The target was a DUF6894 domain-containing protein from Neorhizobium, possibly just one domain of it. The modelled site spanned strands and loops, along with a few helical residues.

Target sequence: MKFFLHVDEQRGLIHDVEGIDFPSVEKAVLETFFGMRDIAADCLRSGEELTLKAIAIADETGFVFATITSHDVLQGLFPTFS

Starting antibody Fv: VH: EVQLVESGGGLIQPGGSLRLSCVVSGFTVSDHNMSWIRQAPGKGLEWVSVIGTNGSTFYADSVKGRFTISRDSSQNTLYLQMNSLRAEDTAVYYCARDDQLIDAWGQGTLVTVSS VL: DIQMTQSPSPLSASVGDRVTITCQASQDILFFLNWYQQKPGKAPKLLIHDASNLQAGVPSRFSGSGSGTDFTFTISSLQPEDIATYYCQQRLNVPRTFGGGTKVEIK

A model of the two together, with the target as the first chain:
């Protein structure tokens, strides 16, 4: 199945025109989640700002199955500070 | 002109089955994501099911295992097979084109589940 | 599932009034929010997509704004033909979810 990973970042939505094949929506969600985690880890290593807000997983018609946010990816990884 | 026309609603007893049909014109049913959306009398809208262009299907938890969405491209028709019907399934059922947006709706067909 | 909460419900206003409806999502849905109008006895009609974008043919008195969890739908000057129930709907995830609706009536 071909999925389109549209990237929502600080400057706006970047449409994926090529698409990526995954065997299922569930696999697309999992791979997107870990890909976003890798991007966040790279930002931590380089000291650069994480400008990525979310990735929307859609089909060729624009129907969104799921959206993974940077908040979702980072949730529970850091202690709560008060 | 885009049109969606539902049929097959009616009165049925709990535990019964019905098949809803939605004949579409102005587009090919298999080229779009197609959804069923229902509205209980005096209540709000509830998304029920979608069939994607590749044939993948998704269901609301309230109907999963009882309802089956399907289509027939030769008849340009969307179907909803509803089994093991319950009183809470009583609603007007709308057929809809649901790609990025729900931009085309049918007029709905009433399903009443009552003893 | 993402819960969508609309307010007020119901709403009464006079012709010419500015009408404001709010929709609150149980989680961040970015800008993935649509507004639908349903007149009595009719199927719903899409008015606004992605928080603020008017559909073609929709009068300019209708507008939308917001992002994240809080969204606003506005009719700048209520007309008699605007008597309807208005629904917000998130398109961030499957299952799609709708707000409970806001029935707009003339005083």
């Amino acid at each position: 199945m071909k999925f389109f990973l549209h990237v929502d970042e600080q400057r706006g939505l970047i449409h994926d025109v090529e698409g990526i094949d995954f065997p299922s929506v569930e696999k697309a969600v999992l791979e997107t989640f870990f890909g976003m985690r890798d991007i966040a880890a790279d930002c931590l290593r380089s000291g650069e700002e994480l400008t990525l807000k979310a990735i929307a997983i859609a089909d060729e018609t624009g129907f969104v199955f799921a959206t993974i946010t940077s908040h979702d990816v980072l949730q529970g990884l850091f202690p709560t500070f008060s | 002109e885009v049109q969606l026309v539902e049929s097959g609603g009616g009165l049925i007893q709990p535990g019964g089955s019905l098949r809803l049909s939605c004949v579409v014109s102005g587009f090919t049913v298999s080229d779009h994501n197609m959804s069923w959306i229902r509205q209980a009398p005096g209540k709000g809208l509830e998304w029920v099911s979608v069939i994607g262009t590749n044939g993948s299907t998704f269901y609301a938890d309230s109907v999963k295992g009882r309802f089956t969405i399907s289509r027939d491209s030769s008849q340009n028709t969307l179907y909803l097979q509803m089994n093991s019907l319950r009183a809470e399934d009583t609603a007007v059922y709308y057929c809809a084109r649901d790609d990025q947006l729900i931009d085309a709706w049918g007029q709905g067909t009433l399903v009443t589940v009552s003893s | 599932d993402i819960q969508m909460t609309q307010s007020p419900s119901p709403l009464s206003a006079s012709v010419g009034d500015r009408v404001t409806i709010t929709c609150q999502a149980s989680q961040d849905i970015l800008f993935f929010l649509n507004w639908y109008q349903q007149k009595p006895g009719k199927a719903p009609k899409l008015l606004i997509h992605d928080a603020s974008n008017l559909q073609a043919g929709v009068p300019s008195r209708f507008s939308g704004s917001g992002s994240g969890t809080d969204f606003t739908f506005t009719i700048s000057s209520l007309q008699p033909e605007d008597i309807a129930t208005y629904y917000c709907q998130q398109r961030l995830n499957v299952p799609r979810t709708f707000g409970g609706g806001t029935k707009v009536e003339i005083k």

H: and L: mark the binder's heavy and light chains, and residues without a prefix belong to the target. Numbering runs sequentially along each chain rather than by an antibody scheme. All structures and outcomes here were computed, with none measured in an assay. Each variant was built on and compared with the best design so far, called the reference. At first this was the starting Fv, which could not be placed reliably on the target.

## Variant 1: H:Q100→V

Upon the H:Q100→V swap, the complex was predicted to form less readily. This CDR-H3 position went from a flexible, polar amide to a short, branched hydrocarbon. Neither design had a trustworthy binding geometry, so contacts could not explain the drop. H:Q100 stayed.

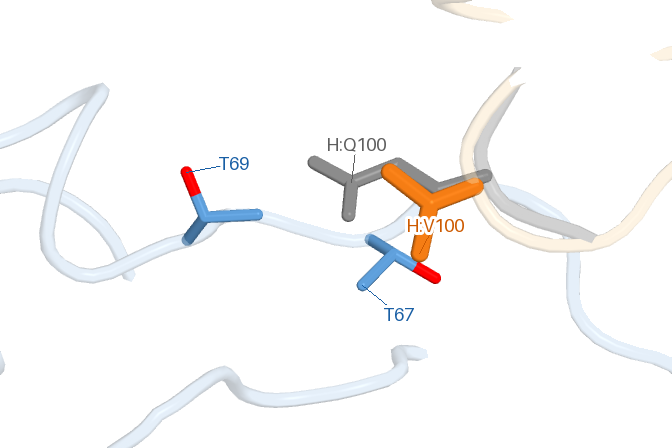
H:Q100→V with target T67 and T69, the old binder laid onto the new pose, showing the old side chain in gray, the new one in orange and target residues in blue. Here and below, any dashes link polar atoms that lie close in one sampled model; the discussion ignores those that don't recur across predictions.

## Variant 2: L:F31→E

What L:F31→E produced was essentially unaltered predicted binding. Trading an aromatic ring for a negative charge in CDR-L1 was a substantial chemical change, but the binder's placement was uncertain before and after, so the tie said little about this position. The swap was not kept.

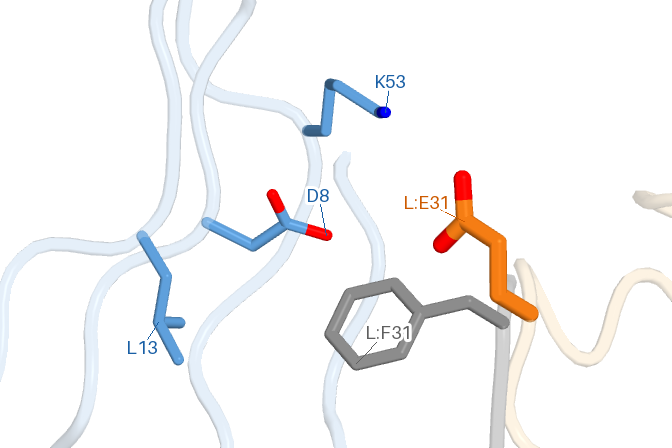
L:F31→E, shown with target D8, L13 and K53.

## Variant 3: H:N33→Y

Following H:N33→Y, the binder was predicted to bind more weakly. A small amide in CDR-H1 became a much larger phenol. The bulk may have been unwelcome, though without a dependable complex for either design that was only a guess. The reference stood.

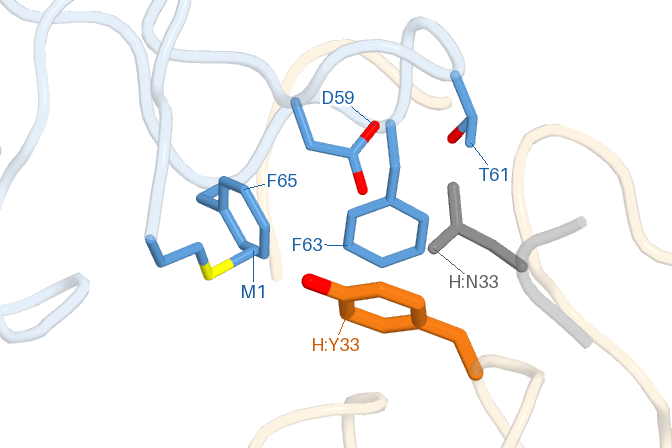
H:N33→Y, shown with target M1, D59, T61, F63 and F65.

## Variant 4: H:F58→Y

Once H:F58→Y was in place, the binder was modelled as holding the target more loosely. The swap only added a hydroxyl to a CDR-H2 ring. Burying a hydroxyl without a partner can be costly, but neither structure was certain enough to show whether that happened. H:F58 was retained.

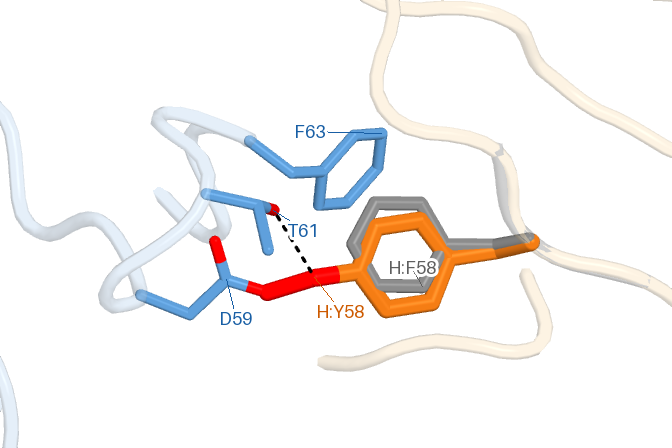
H:F58→Y with target D59, T61 and F63, the old binder laid onto the new pose.

## Variant 5: L:F32→N

The L:F32→N variant was expected to bind more weakly than the reference. Asparagine removed a broad nonpolar surface from CDR-L1, which hinted that the position preferred something hydrophobic. There were still no reliable contacts to check that against, and the starting Fv remained the reference.

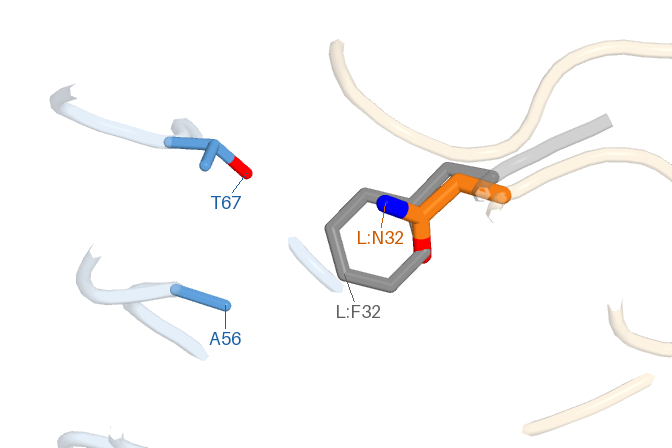
L:F32→N, shown with target A56 and T67.

## Variant 6: L:L92→Y

Next to the reference, the L:L92→Y variant was predicted to bind better, and it gave a well-defined complex where the leucine version had none. In CDR-L3, L:Y92 lay against T67, and its backbone hydrogen-bonded to both the backbone and the side chain of that threonine.

Those bonds used main-chain atoms that leucine also has, so they were not the work of the tyrosine hydroxyl. More plausibly, the ring helped seat the loop against the target strand, where the backbones could pair. This variant became the reference.

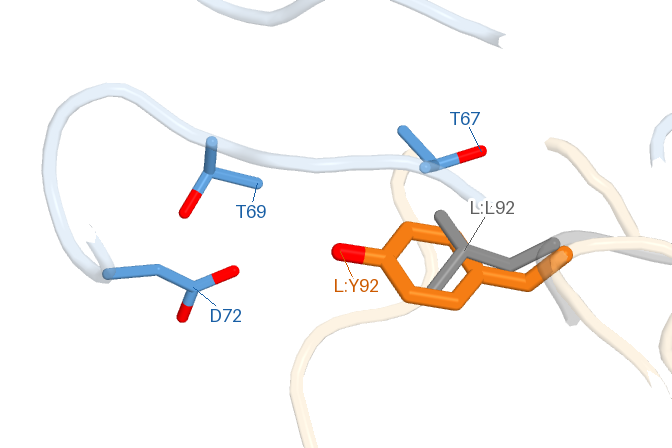
L:L92→Y, shown with target T67, T69 and D72.

## Variant 7: H:N33→F

Upon H:N33→F, the complex was predicted to form far less readily. In the reference, H:N33 hydrogen-bonded to D59 and T61 and rested against F63, all in one target loop. With phenylalanine, the binder no longer had a reliable placement.

The new side chain could make none of those hydrogen bonds and needed much more room. Since tyrosine had also done worse on the starting Fv, the likely reading was that this spot suited a small polar residue. The swap was dropped.

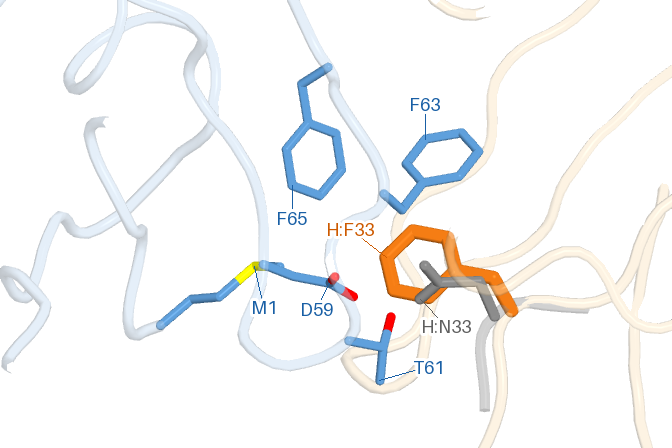
H:N33→F, shown with target M1, D59, T61, F63 and F65.

## Variant 8: L:V94→I

What L:V94→I gave was about the same computed binding. In CDR-L3, L:V94 touched F63 and F65 and made a main-chain hydrogen bond with the backbone of F65. Isoleucine kept that bond and the F63 contact but lost the packing against F65, while H:T53 gained a hydrogen bond to E60.

Both side chains are β-branched and favor an extended backbone, which may be why the pairing survived. With no net gain, H:T53's new bond notwithstanding, L:V94 stayed.

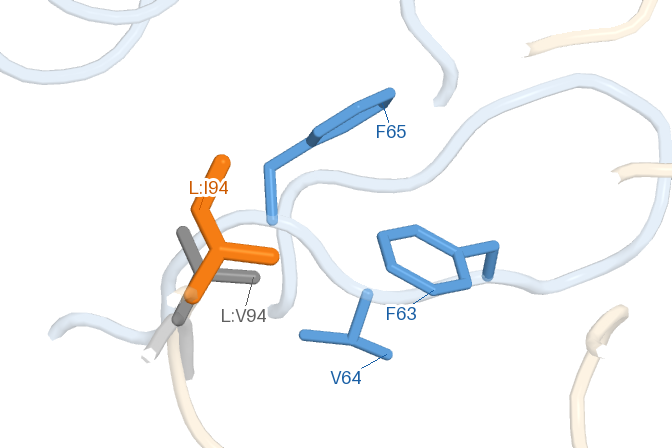
L:V94→I, shown with target F63, V64 and F65.

## Variant 9: H:N54→Y

Following H:N54→Y, predicted binding was about as strong as before. H:N54 in CDR-H2 leaned on M1, at the target's N-terminus. Tyrosine reached both M1 and K2, and H:D99 picked up a hydrogen bond to T61. There was apparently room for a ring here, but the added contacts brought no clear benefit, and the swap was not carried forward.

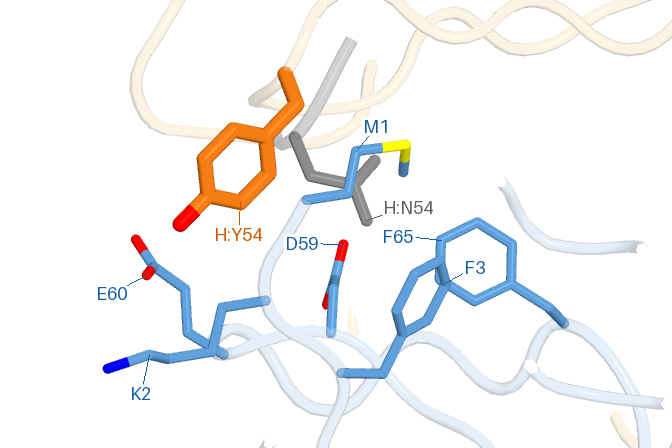
H:N54→Y, shown with target M1, K2, F3, D59, E60 and F65.

## Variant 10: H:D99→S

Once H:D99→S was made, the binder was predicted to hold the target much as before. Aspartate and serine both sat against T61 from this CDR-H3 position. That suggested the contact did not depend on a negative charge and that a smaller polar residue could serve. The reference kept H:D99.

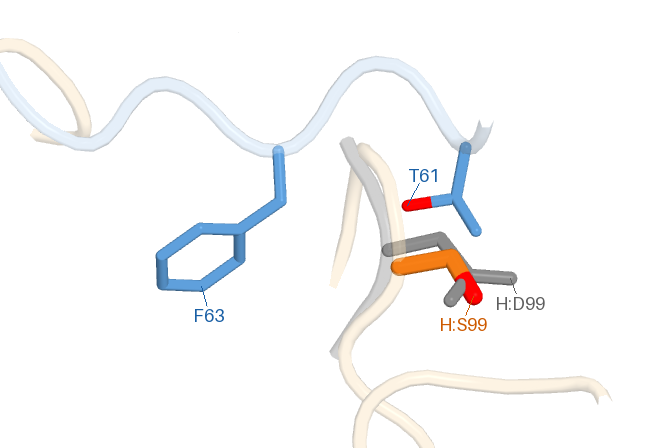
H:D99→S, shown with target T61 and F63.

## Variant 11: H:F58→N

The H:F58→N variant was expected to bind far more weakly than the reference. H:F58 had covered a hydrophobic patch formed by V25, from a helix, and F65, from a strand. With asparagine there, no convincing complex emerged.

A short amide was probably unable to replace the ring's nonpolar surface. Even tyrosine had done worse on the starting Fv, so both results pointed toward a large side chain without a polar tip. H:F58 stayed.

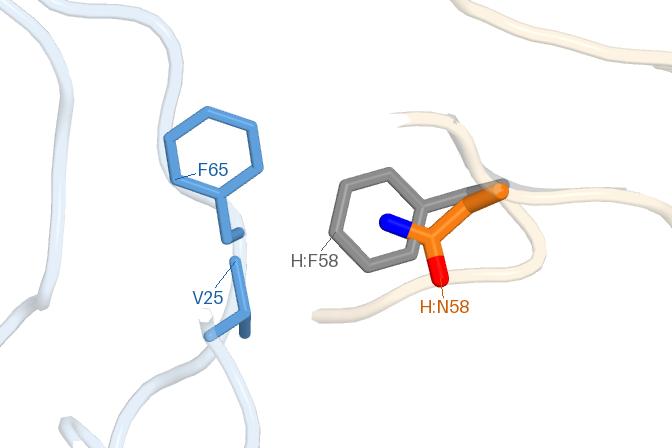
H:F58→N with target V25 and F65, the variant laid onto the earlier design's pose.

## Variant 12: H:N33→T

Next to the reference, the H:N33→T variant was predicted to bind far better. Threonine had the same partners as asparagine, hydrogen-bonding to D59 and T61 and touching F63. The new contacts appeared in neighboring CDR-H2: the H:T53 backbone bonded to D59, H:N54 bonded to the backbone of K2, and H:S56 settled against F65.

Threonine carries its polar group closer to the main chain, so it may have kept the existing bonds while letting CDR-H2 sit more snugly. That would also fit the poor results for tyrosine and phenylalanine. The reference now carried H:N33→T + L:L92→Y.

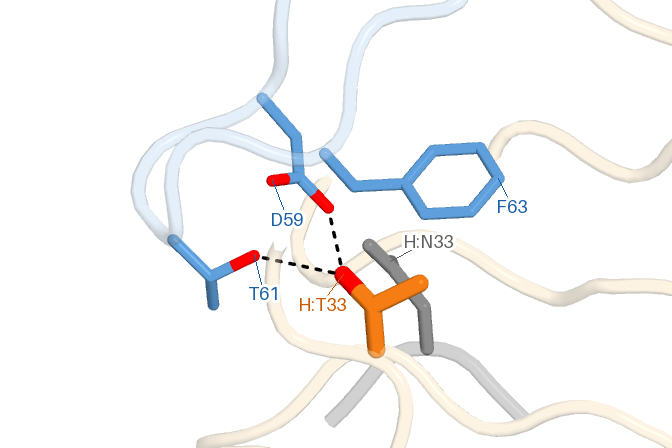
H:N33→T, shown with target D59, T61 and F63.

## Variant 13: H:N54→V

Upon H:N54→V, the modelled complex formed far less readily. Valine still touched M1, but its side chain could not hydrogen-bond to the K2 backbone. The bond from H:T53 to D59 and the contact between H:S56 and F65 disappeared too, suggesting that these CDR-H2 interactions supported one another.

Tyrosine had been tolerated here, but that was before H:T33 was present, when H:N54 had no bond to K2 to lose. Valine's branching may also have strained the loop. H:N54 was retained.

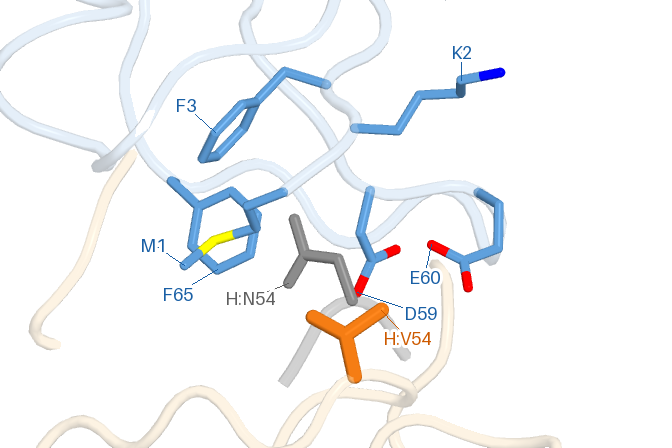
H:N54→V, shown with target M1, K2, F3, D59, E60 and F65.

## Variant 14: H:V50→I

What H:V50→I produced was far weaker predicted binding. H:V50 in CDR-H2 pressed against F63, and with isoleucine the binder could no longer be positioned with confidence.

F63 was surrounded by residues from both chains, so there may have been no space for even an extra methylene. The same chemical change had been neutral at L:V94, a reminder that a swap is only conservative if its surroundings allow it. H:V50 stayed.

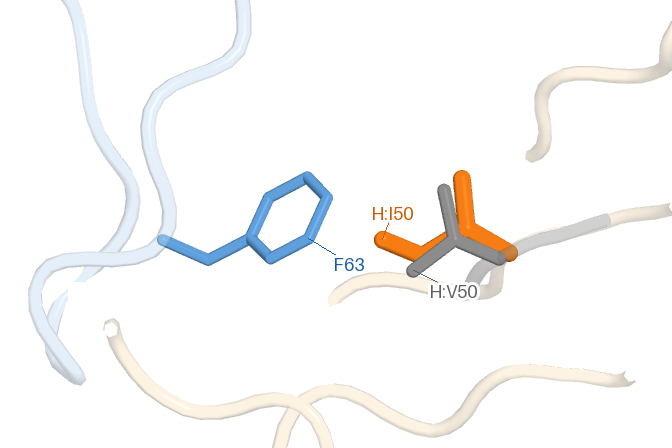
H:V50→I with target F63, the variant laid onto the earlier design's pose.

## Variant 15: L:F32→M

Following L:F32→M, the binder was predicted to bind more strongly. The CDR-L1 phenylalanine had contacted A56 and T67, whereas methionine lay against V64.

A flexible, unbranched hydrophobic chain may have fitted this surface better than a rigid ring. Asparagine's earlier loss, although on the starting Fv, suggested that removing the ring was not enough and that nonpolar character mattered. The swap joined H:N33→T + L:L92→Y in the reference.

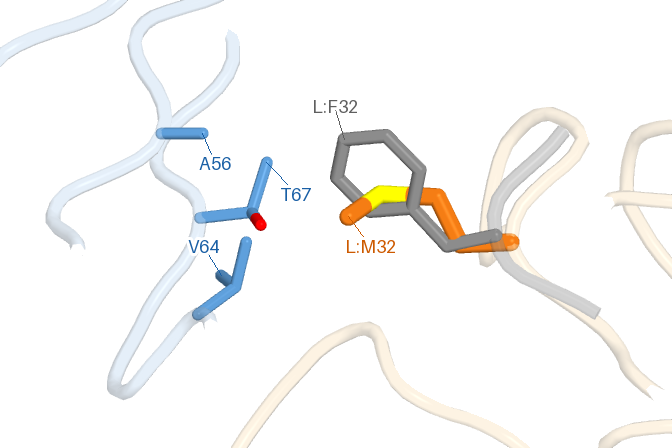
L:F32→M, shown with target A56, V64 and T67.

## Variant 16: H:D98→M

Once H:D98→M was introduced, the binder was computed to hold the target more loosely. Both residues touched F63 from CDR-H3, so the contacts did not explain the loss. Methionine might look the more natural partner for an aromatic ring, but the shorter aspartate may have fitted better or helped shape its own loop. H:D98 was kept.

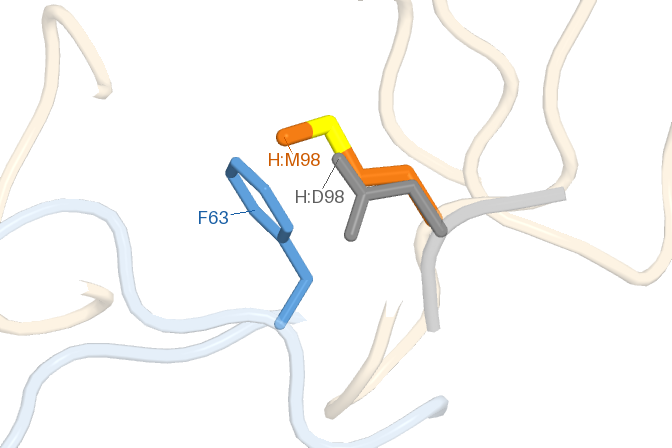
H:D98→M, shown with target F63.

## Variant 17: H:G52→Y

The H:G52→Y variant was expected to show far weaker binding than the reference. H:G52 in CDR-H2 only grazed D59 and F65, and the tyrosine version had no dependable binding geometry.

Light contact at a glycine need not mean there is a cavity to fill. Here the lack of a side chain probably let the loop approach the target, or allowed a backbone shape that tyrosine disfavors. The swap was discarded.

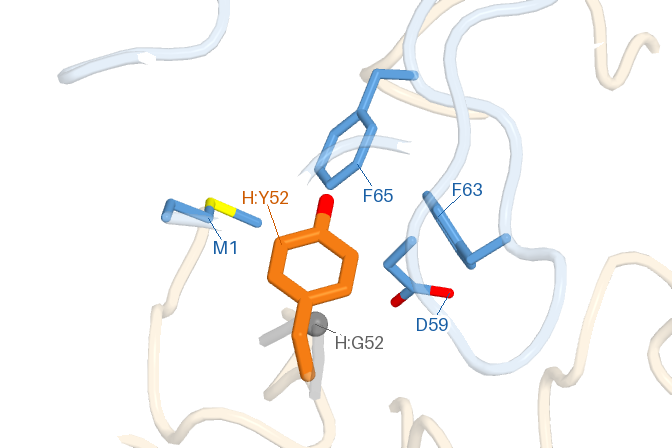
H:G52→Y, shown with target M1, D59, F63 and F65.

## The resulting design

The best design overall was H:N33→T + L:F32→M + L:L92→Y. It was predicted to bind far better than the starting Fv, with a confidently modelled interface.

Final sequence: VH: EVQLVESGGGLIQPGGSLRLSCVVSGFTVSDHTMSWIRQAPGKGLEWVSVIGTNGSTFYADSVKGRFTISRDSSQNTLYLQMNSLRAEDTAVYYCARDDQLIDAWGQGTLVTVSS VL: DIQMTQSPSPLSASVGDRVTITCQASQDILFMLNWYQQKPGKAPKLLIHDASNLQAGVPSRFSGSGSGTDFTFTISSLQPEDIATYYCQQRYNVPRTFGGGTKVEIK

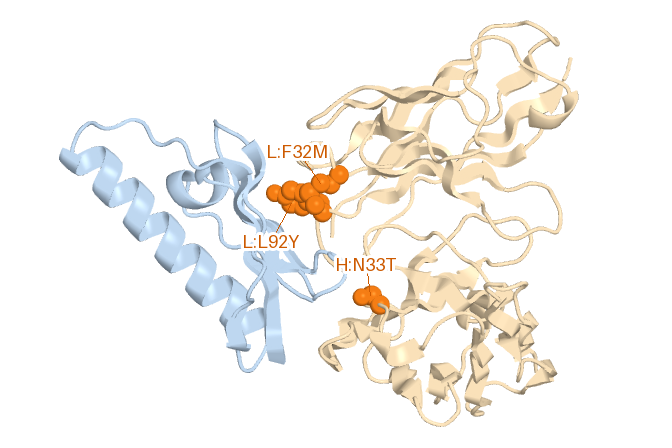
The whole final complex, with the target in pale blue, the binder in pale orange and the side chains changed by H:N33→T + L:F32→M + L:L92→Y as orange spheres.

The predictions favored a binder that gripped the target loop from D59 to V64 and paired with the strand after it. F63 was the center, surrounded by H:T33, H:V50, H:D98, L:V94 and L:R96. The preferred residues there were compact: a small hydrogen-bonding threonine at H:33 for D59 and T61, valine at H:50 and aspartate at H:98. CDR-H2 did best with glycine at H:52, an asparagine at H:54 to reach the K2 backbone, and a nonpolar ring at H:58 over V25 and F65.

On the light chain, the models favored tyrosine at L:92 and a β-branched residue at L:94, their backbones paired with T67 and F65 respectively, plus a flexible hydrophobic residue at L:32 against V64. L:N93 and L:R96 added hydrogen bonds to the target backbone, though neither was varied. Isoleucine at L:94 and serine at H:99 were tolerated where tried.

The predictions argued against aromatics at H:33, extra bulk at H:50 or H:52, valine at H:54, methionine at H:98, and polar replacements at H:58. Asparagine at L:32 and valine at H:100 also looked worth avoiding, although that evidence came only from the poorly placed starting Fv.